A glutamate sits midway along a helix of our target, an anti-sigma regulatory factor (Ser/Thr protein kinase) from Lachnospiraceae, holding a negative charge amid hydrophobic side chains. Facing it is a 64-residue minibinder. Every structure and binding verdict here comes from computation, with no experiment behind it.

Target sequence: MGDIKELTIEARLENIERAIDFINSELEKKGCMFDVMQRIDLALEEMLVNVSHYAYGESKGEAKVEISFPEEGLVQLDIWDKGIPYDPTKKEDPDVTIPLKQRKKGGLGIYMTKMVMDEMSYEYIDGRNHTILRKDLNKKVII

Starting binder: NELDRLLLKGQRYRKIGFLPIFNFSDEDREEIIDELEEIAEELSKDSKYSYFVNRIRQVIDKLR

Backbone model:
């Protein structure tokens, strides 16, 4: 069990790069390959864009990002916000065989997160949305 | 606001273009590139979006 590192930002678009830089610094310490890092960045970015646009409506609010390594070679991200309860894991997966213009709008960000991460889960606890993302840093991923 | 709307549209196209599991005709691929280039150009006018512009351009390069 490793230490948990955390960063709290105001949930605004201009602050997302700080969170990305934060997790990338921790991933680099673990020797994370650049391609894997980019996939993790995409997943975190999607979660934080959603918090920035939807969690607090017109109000201000924070997002907290925790990074930890529960096992060697396994990264976990915990994303917390106090916005409106919203479970991102309940979106239907898109049909990727249908031409681009015929596909439903929405849900693609969550689907993509599920595709680039090994595990995604959600809970609403203590007045907070808590999203959990996990990735095996040593697993080669072709997509 | 208009730039935030363009960001959301750009994010949708960027994510579609990033994962090669989506079936693309050659025509769809060119449309995605064209949309991403237009969006990146508009967003680049405000440094607030510079991180996202960089990410969009990375996907354009991947698609070509």
């Amino acid at each position: 069990m490793g230490d948990i590192k955390e960063l709290t930002i105001e949930a605004r678009l201009e602050n997302i790069e700080r969170a990305i830089d934060f997790i990338n610094s921790e991933l680099e310490k673990k020797g994370c390959m650049f391609d894997v890092m980019q996939r993790i960045d995409l997943a975190l970015e999607e979660m934080l864009v959603n918090v920035s646009h939807y969690a607090y409506g017109e109000s201000k609010g924070e997002a907290k990002v925790e990074i930890s390594f529960p096992e060697e070679g396994l990264v976990q991200l915990d994303i917390w916000d106090k916005g409106i309860p919203y479970d991102p894991t309940k979106k239907e997966d898109p049909d990727v065989t249908i031409p681009l213009k015929q596909r439903k709008k929405g849900g693609l960000g969550i689907y993509m997160t599920k595709m680039v991460m090994d595990e995604m889960s959600y809970e609403y606890i203590d007045g907070r949305n808590h999203t959990i993302l996990r990735k095996d840093l040593n697993k080669k991923v072709i997509i | 606001n208009e730039l935030d709307r363009l960001l959301l549209k750009g994010q949708r196209y960027r994510k579609i273009g990033f994962l090669p599991i989506f079936n693309f005709s050659d025509e769809d691929r060119e449309e995605i590139i064209d949309e991403l280039e237009e969006i990146a150009e508009e967003l680049s006018k405000d440094s607030k979006y510079s991180y996202f512009v960089n990410r969009i351009r990375q996907v354009i390069d991947k698609l070509r």

That glutamate is target Glu45, flanked by Leu42, Glu46 and Val49. Target Leu13 lies toward one end of the site and Met112 toward the other. The binder covers this surface mainly with its first and third helices and nearby loops. Every mutation is made in the binder, on the current lead, which is the best design so far and initially the starting sequence.

Q: Binder Arg14, in helix 1, forms a salt bridge with target Glu45. What does Arg14Gln do?

A: It is predicted to impair binding, and the starting design stays. The variant has no reliable placement on the target. Glutamine can hydrogen bond but is neutral, so the missing charge is the likely cause.

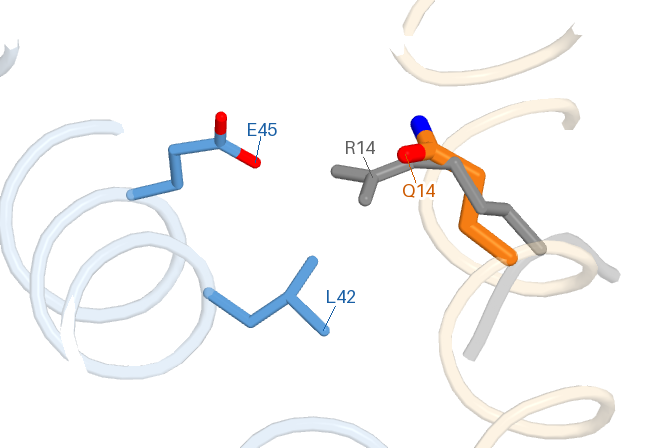
Arg14Gln near target Leu42 and Glu45, with the old side chain gray, the new one orange and target residues blue. Only one of the repeated predictions is pictured each time, with dashes for its possible hydrogen bonds; a bond that most other predictions lack is treated as absent in the text.

Q: Binder Leu7 and Arg12, in helix 1, rest on target Leu13 and Leu108 respectively, while Phe52 in helix 3 meets target Ile16, Glu45 and Val49. How do Leu7Met, Arg12Leu and Phe52Leu fare together?

A: The design ranks lower and is set aside. Its pose is uncertain, and no single mutation can be blamed.

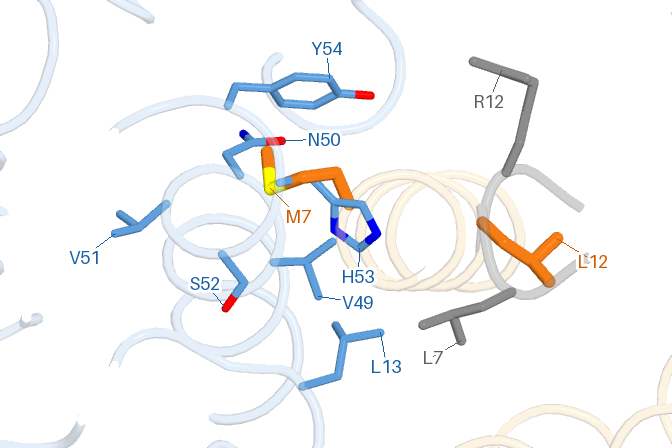
Arg12Leu and Leu7Met overlaid on the earlier pose, with target Leu13, Val49 and His53.

Q: Binder Lys15, in helix 1, pairs with target Glu46 and lies against Leu42, Gly109 and Met112. Binder Asp28, in helix 2, grazes target Leu100, and the binder's loop residue Lys48 forms a salt bridge with target Glu14. What about Lys15Tyr, Asp28Tyr and Lys48Met?

A: The combination is predicted to improve binding and becomes the current lead. In a shifted pose, Tyr15 hydrogen bonds to target Glu46 and contacts Leu42, Leu108, Met112 and Val116. Tyr28 lies on target Pro99 and Leu100, and Met48 on target Leu13. Tyrosine plausibly suits a greasy patch edged by an acid, though the credit cannot be divided.

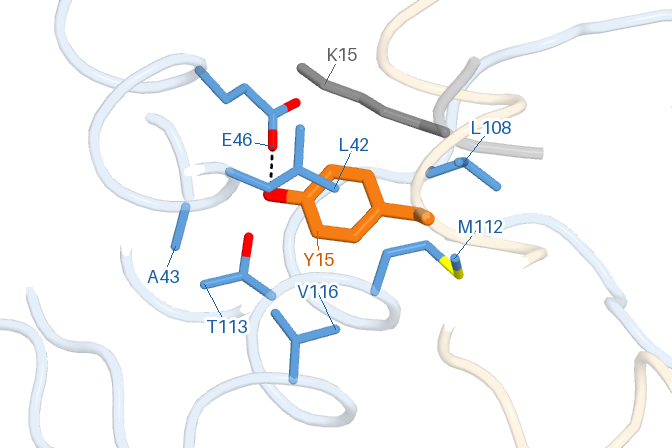
Lys15Tyr among target Leu42, Glu46, Leu108, Met112 and Val116.

Q: Binder Arg12 now hydrogen bonds to the backbone of target Gly106, touches Gly107 and sits near the like-charged Lys91. Binder Tyr49, in a loop, and Phe52 both touch target Leu13. What follows from Arg12Asn, Tyr49Arg and Phe52Tyr?

A: They are predicted to destabilize the complex greatly and are dropped. No dependable pose emerges. Any relief of charge repulsion may be outweighed by placing more polar groups against target Leu13.

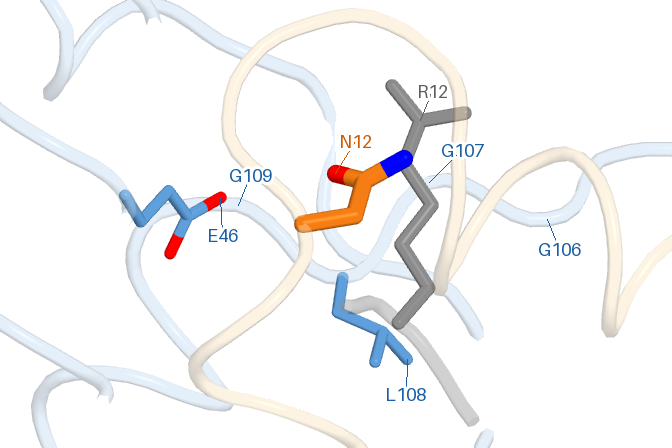
Arg12Asn overlaid on the earlier pose, with target Gly106, Gly107 and Leu108.

Q: Binder Leu19, in the loop after helix 1, nestles against target Met112 and Met115. How does Leu19Glu compare?

A: It ranks far lower, so leucine stays. The binder's position is unresolved, but a carboxylate would probably give up water between those methionines and gain little in return.

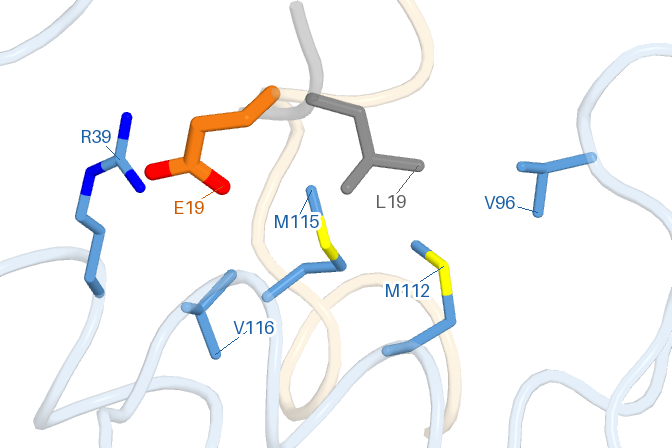
Leu19Glu overlaid on the earlier pose, with target Met112 and Met115.

Q: Binder Leu7 contacts target Leu13 and Val49. The binder's loop residue Phe24 skims target Val96, and its Glu31, in helix 2, has no lasting partner on the target. What do Leu7Glu, Phe24Leu and Glu31Gln bring?

A: The set is predicted to be severely damaging and is discarded. Without a trustworthy structure, a charge in the hydrophobic spot at position 7 is only the leading suspect.

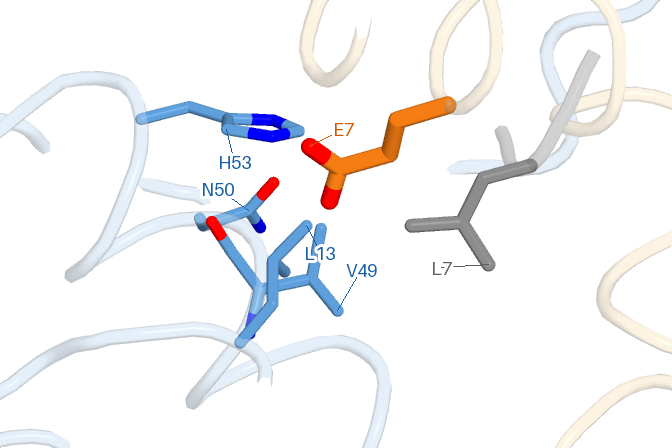
Leu7Glu overlaid on the earlier pose, with target Leu13 and Val49.

Q: In the current lead, binder Arg14 leans on target Leu42 as well as pairing with Glu45. What does Arg14Gln do in this setting?

A: It is predicted to impair binding sharply, and arginine is retained. Again no clear pose appears, and seeing this in two backgrounds strengthens the inference that the salt bridge matters.

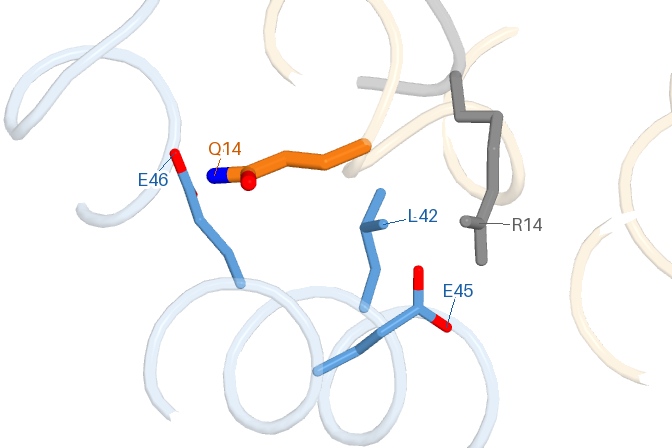
Arg14Gln overlaid on the earlier pose, with target Leu42, Glu45 and Glu46.

Q: Binder Leu8, in helix 1, brushes target Val49, His53 and Tyr54, while binder Tyr49 covers target Leu13. Where do Leu8Ala and Tyr49Ile land?

A: Far lower in the ranking, so neither is kept. The docking is uncertain. Both replacements are nonpolar, which suggests that size or shape matters at one or both positions.

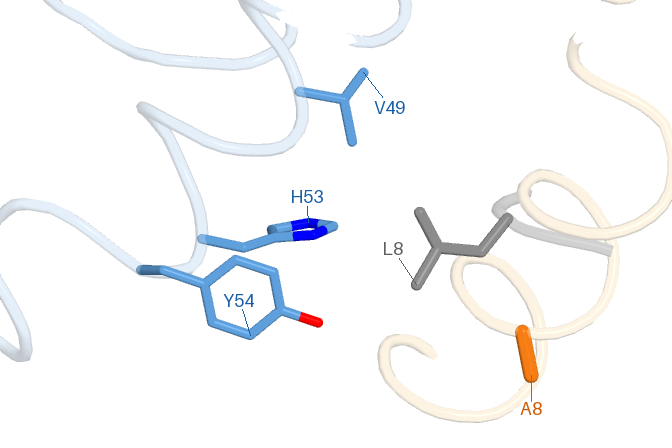
Leu8Ala overlaid on the earlier pose, with target Val49, His53 and Tyr54.

Q: Binder Ile32, in helix 2, has no persistent contact with the target in the current lead. What happens with Ile32Arg?

A: A large destabilization of the complex is predicted, and isoleucine stays. No firm pose results, and the interface contacts do not explain why. Perhaps arginine disturbs the binder's own fold.

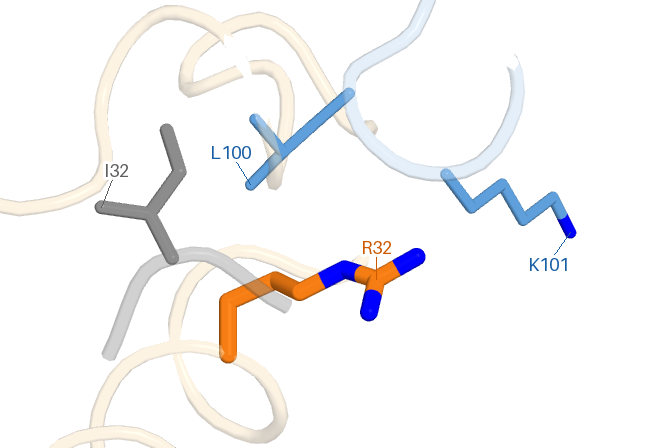
Ile32Arg overlaid on the earlier pose, with target Leu100 and Lys101.

Q: Binder Tyr13, in helix 1, makes no consistent target contact, whereas Leu19 sits on target Met112 and Met115. What of Tyr13Arg with Leu19Ile?

A: The pair ranks far lower and is left behind. The variant cannot be placed reliably. Isoleucine's branching near the backbone may fit the methionines poorly, or losing the tyrosine may unsettle the binder.

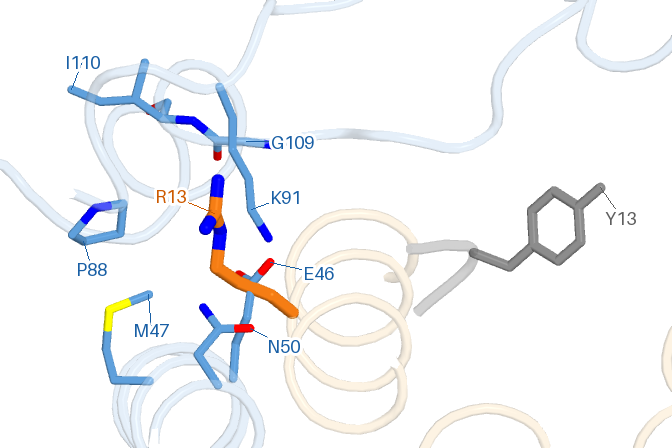
Tyr13Arg overlaid on the earlier pose, with target Glu46, Asn50 and Lys91.

Q: Binder Ile16, in helix 1, only grazes target Met112. What does Ile16Tyr change?

A: It is predicted to be advantageous and joins the current lead. Tyr16 also just skims target Met112, so its own contacts do not explain the gain. Elsewhere, binder Phe18 reaches target Val116 and binder Pro20 reaches target Ile143, while binder Gln58 loses a hydrogen bond to target Gln38. The benefit may be indirect.

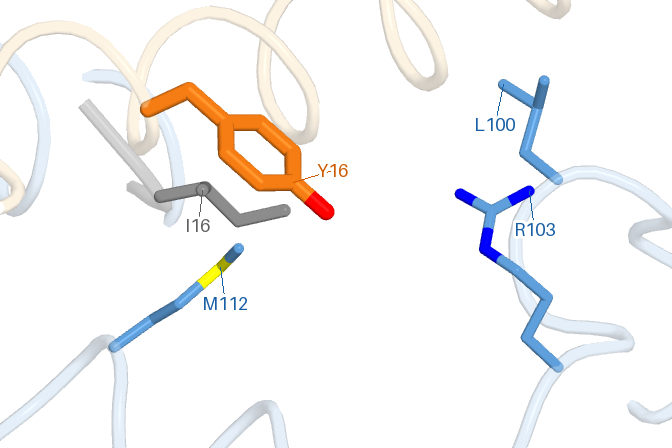
Ile16Tyr with target Leu100, Arg103 and Met112.

Q: Binder Arg14 still engages target Leu42 and Glu45, and binder Tyr49 still touches target Leu13. How do Arg14Glu and Tyr49His perform?

A: They are predicted to be very damaging, and the current lead holds. Although the pose is unclear, glutamate would be expected to repel target Glu45, consistent with the glutamine results. The histidine may also contribute.

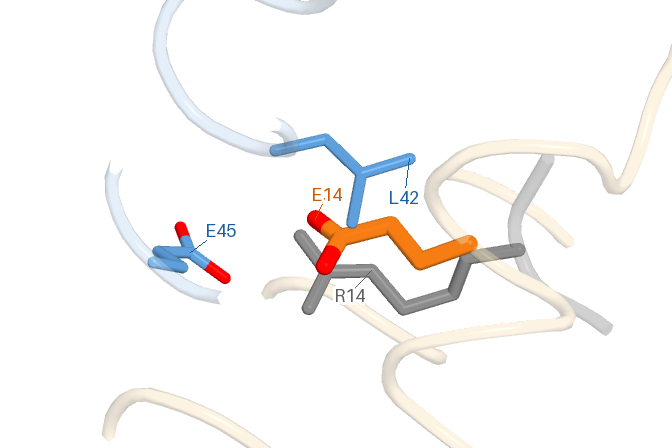
Arg14Glu overlaid on the earlier pose, with target Leu42 and Glu45.

Q: Binder Phe52 presses against target Ile16 and Val49. What is the effect of Phe52Val?

A: Predicted binding suffers badly, so phenylalanine remains. No convincing pose is found, and valine is probably too short to fill this space. Leucine and tyrosine here also appear in lower-ranking designs, albeit alongside other mutations, which fits a preference for a large, wholly nonpolar ring.

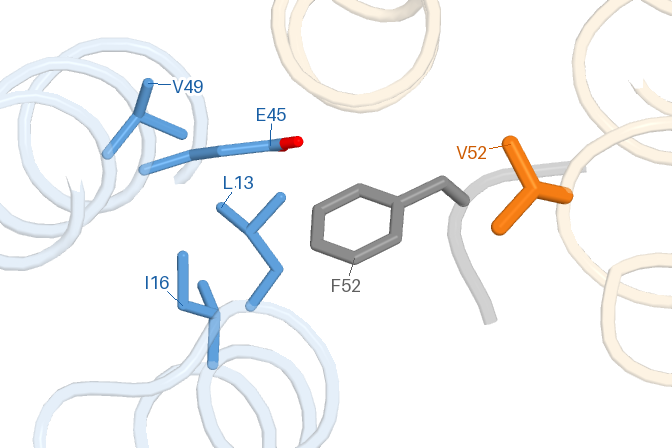
Phe52Val with target Leu13, Ile16, Glu45 and Val49.

Q: Binder Leu7 rests on target Leu13, and binder Tyr16 lightly touches target Met112. What comes of Leu7Asn and Tyr16Arg?

A: This design ranks far lower and is dropped, with no settled pose. Asparagine may suit the hydrophobic contact poorly, as suspected for glutamate, but the previously favored Tyr16 is lost too.

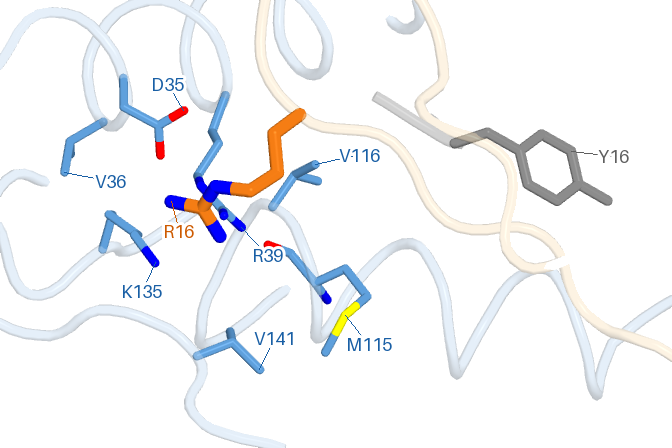
Tyr16Arg overlaid on the earlier pose, with target Arg39, Met115 and Val116.

Q: Binder Arg12 now forms a salt bridge with target Glu46, and the binder's loop residue Phe22 just reaches target Ile143. What do Arg12Phe and Phe22Trp do?

A: They are predicted to stabilize the complex greatly, and both enter the current lead. Phe12 tucks among target Asp93, Pro94, Val96, Ile98, Leu108, Gly109 and Met112, while Trp22 settles on target Ile143. Binder Lys9 and Tyr13 gain contact with target Val96, and binder Tyr15 hydrogen bonds to target Thr113.

Burying a ring between the target's loop and helix is a likely source of the gain, though neither mutation is tested alone. Leucine at position 12 earlier came with other changes in a different background, so it cannot show whether a ring is essential.

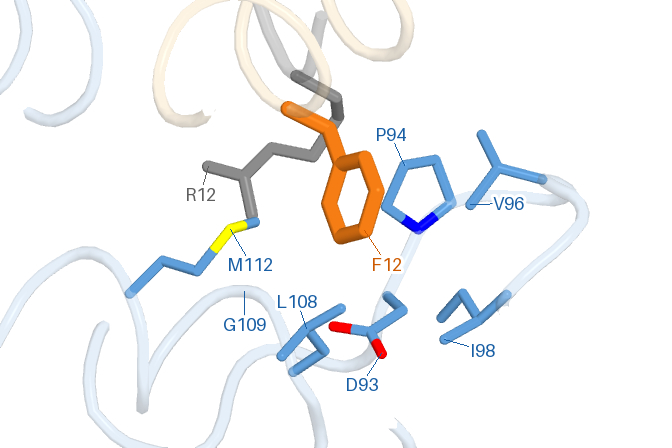
Arg12Phe among target Pro94, Val96, Ile98, Leu108 and Met112.

Q: Binder Asp4, early in helix 1, lies against target His53 and hydrogen bonds to it. How does Asp4Glu fare?

A: It ranks far lower, and aspartate stays. Glu4 still touches target His53 but loses the hydrogen bond, and binder Phe12 loses target Ile98, Leu108 and Gly109. Since the charge is unchanged, the extra length probably upsets the geometry.

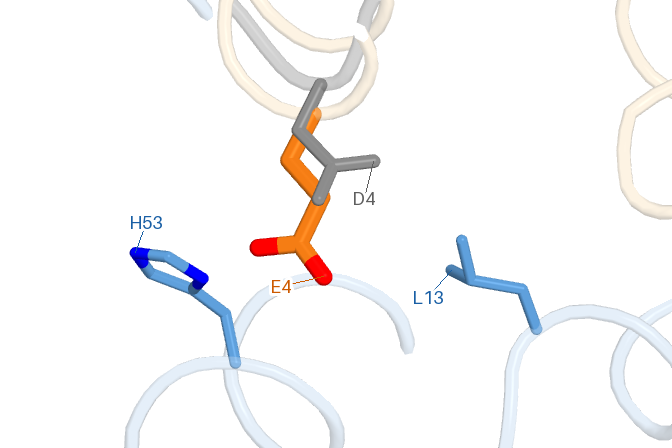
Asp4Glu with target Leu13 and His53.

Q: Binder Gln11, in helix 1, hydrogen bonds to target Glu45 and contacts Glu46, while binder Glu31 brushes target Thr97. What about Gln11Ala with Glu31His?

A: The pair is predicted to impair binding heavily and is not kept. Ala11 makes only glancing contact with target Leu42, Glu46 and Met112, and His31 has no regular partner. The binder shifts, and its Phe12 leaves target Asp93 and Ile98. The lost hydrogen bond is the likelier cause, though it is not isolated.

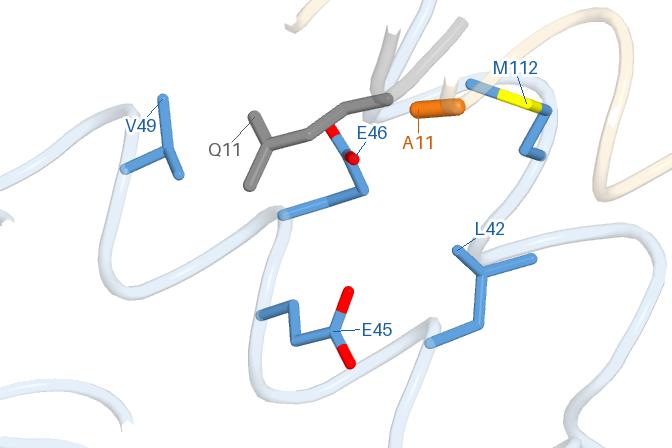
Gln11Ala with target Leu42, Glu45 and Glu46.

Q: Binder Leu19 remains against target Met112 and Met115. Where does Leu19Phe rank?

A: Lower, so the current lead stands. Phe19 scarcely reaches target Met115, and the pose moves: binder Leu8 gains target Gly106 and Gly107, while binder Phe12 loses target Asp93 and Ile98. Taken with the glutamate and isoleucine designs, this suggests that the spot favors leucine's shape as well as its hydrophobicity.

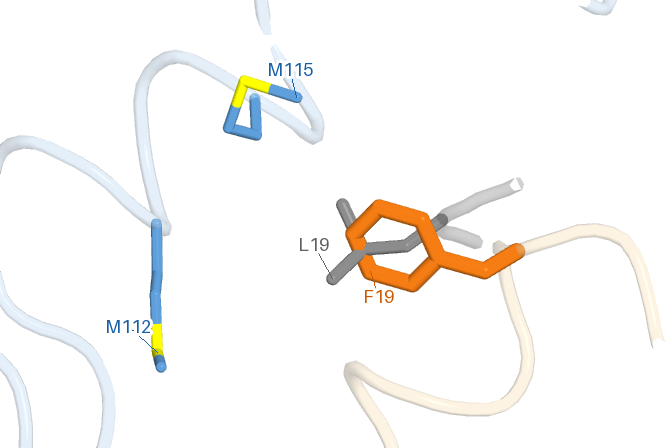
Leu19Phe with target Met112 and Met115.

Q: Binder Phe18, at the end of helix 1, lies across target Gln38, Arg39 and Leu42. What results from Phe18Ile?

A: It is predicted to be strongly damaging and is set aside. Ile18 keeps target Arg39 and Leu42 and adds a backbone hydrogen bond to Arg39, but loses Gln38. The binder moves toward target Leu100, and its Phe12 gives up target Asp93 and Pro94. The flat ring at position 18 may help hold helix 1 in register.

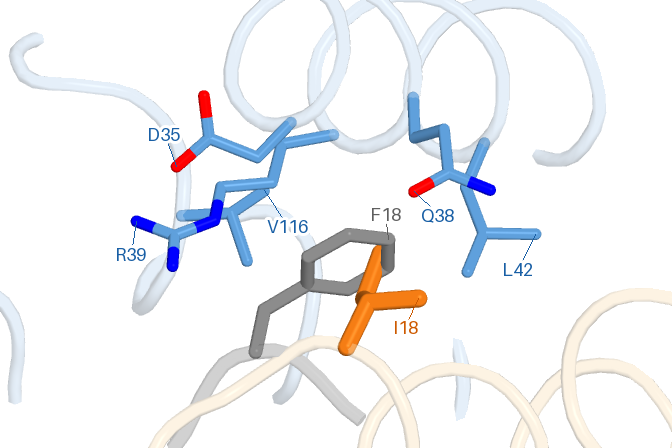
Phe18Ile with target Gln38, Arg39 and Leu42.

The best design overall carries Arg12Phe, Lys15Tyr, Ile16Tyr, Phe22Trp, Asp28Tyr and Lys48Met. It ranks far higher than the start, and its interface is predicted with confidence.

Its sequence: NELDRLLLKGQFYRYYGFLPIWNFSDEYREEIIDELEEIAEELSKDSMYSYFVNRIRQVIDKLR

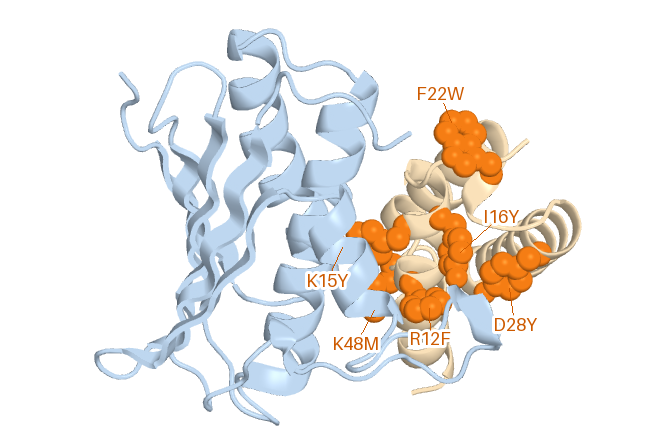
The whole final complex, with the target pale blue, the binder pale orange and side chains that differ from the start as orange spheres.

So what does this target want? The predictions favor a binder whose first helix supplies polar partners for the central acids. Binder Arg14 offers target Glu45 a positive charge, with hydrogen bonds from binder Gln11 and, in helix 3, Tyr51. Binder Tyr15 hydrogen bonds to target Glu46 and Thr113 while covering their hydrophobic neighbors, and a short acid at binder position 4 suits target His53.

Around that center, the predictions favor closely fitted nonpolar side chains: Phe12 between the target's loop and Met112, Phe18 over target Leu42, Leu19 at the target methionines, and Leu7 and Phe52 at target Leu13 and Val49. Tyrosine is also favored at binder position 16, for less obvious reasons. Support for binder Leu7, Gln11, Phe12, Tyr15, Trp22, Tyr28 and Met48 comes only from combined mutations.

The computed results argue against neutralizing or reversing the charge at binder position 14, putting charges on the hydrophobic patches, and shrinking the rings at positions 18 and 52. They also counsel care with conservative swaps and with residues such as binder Ile32, which can matter without steadily touching the target.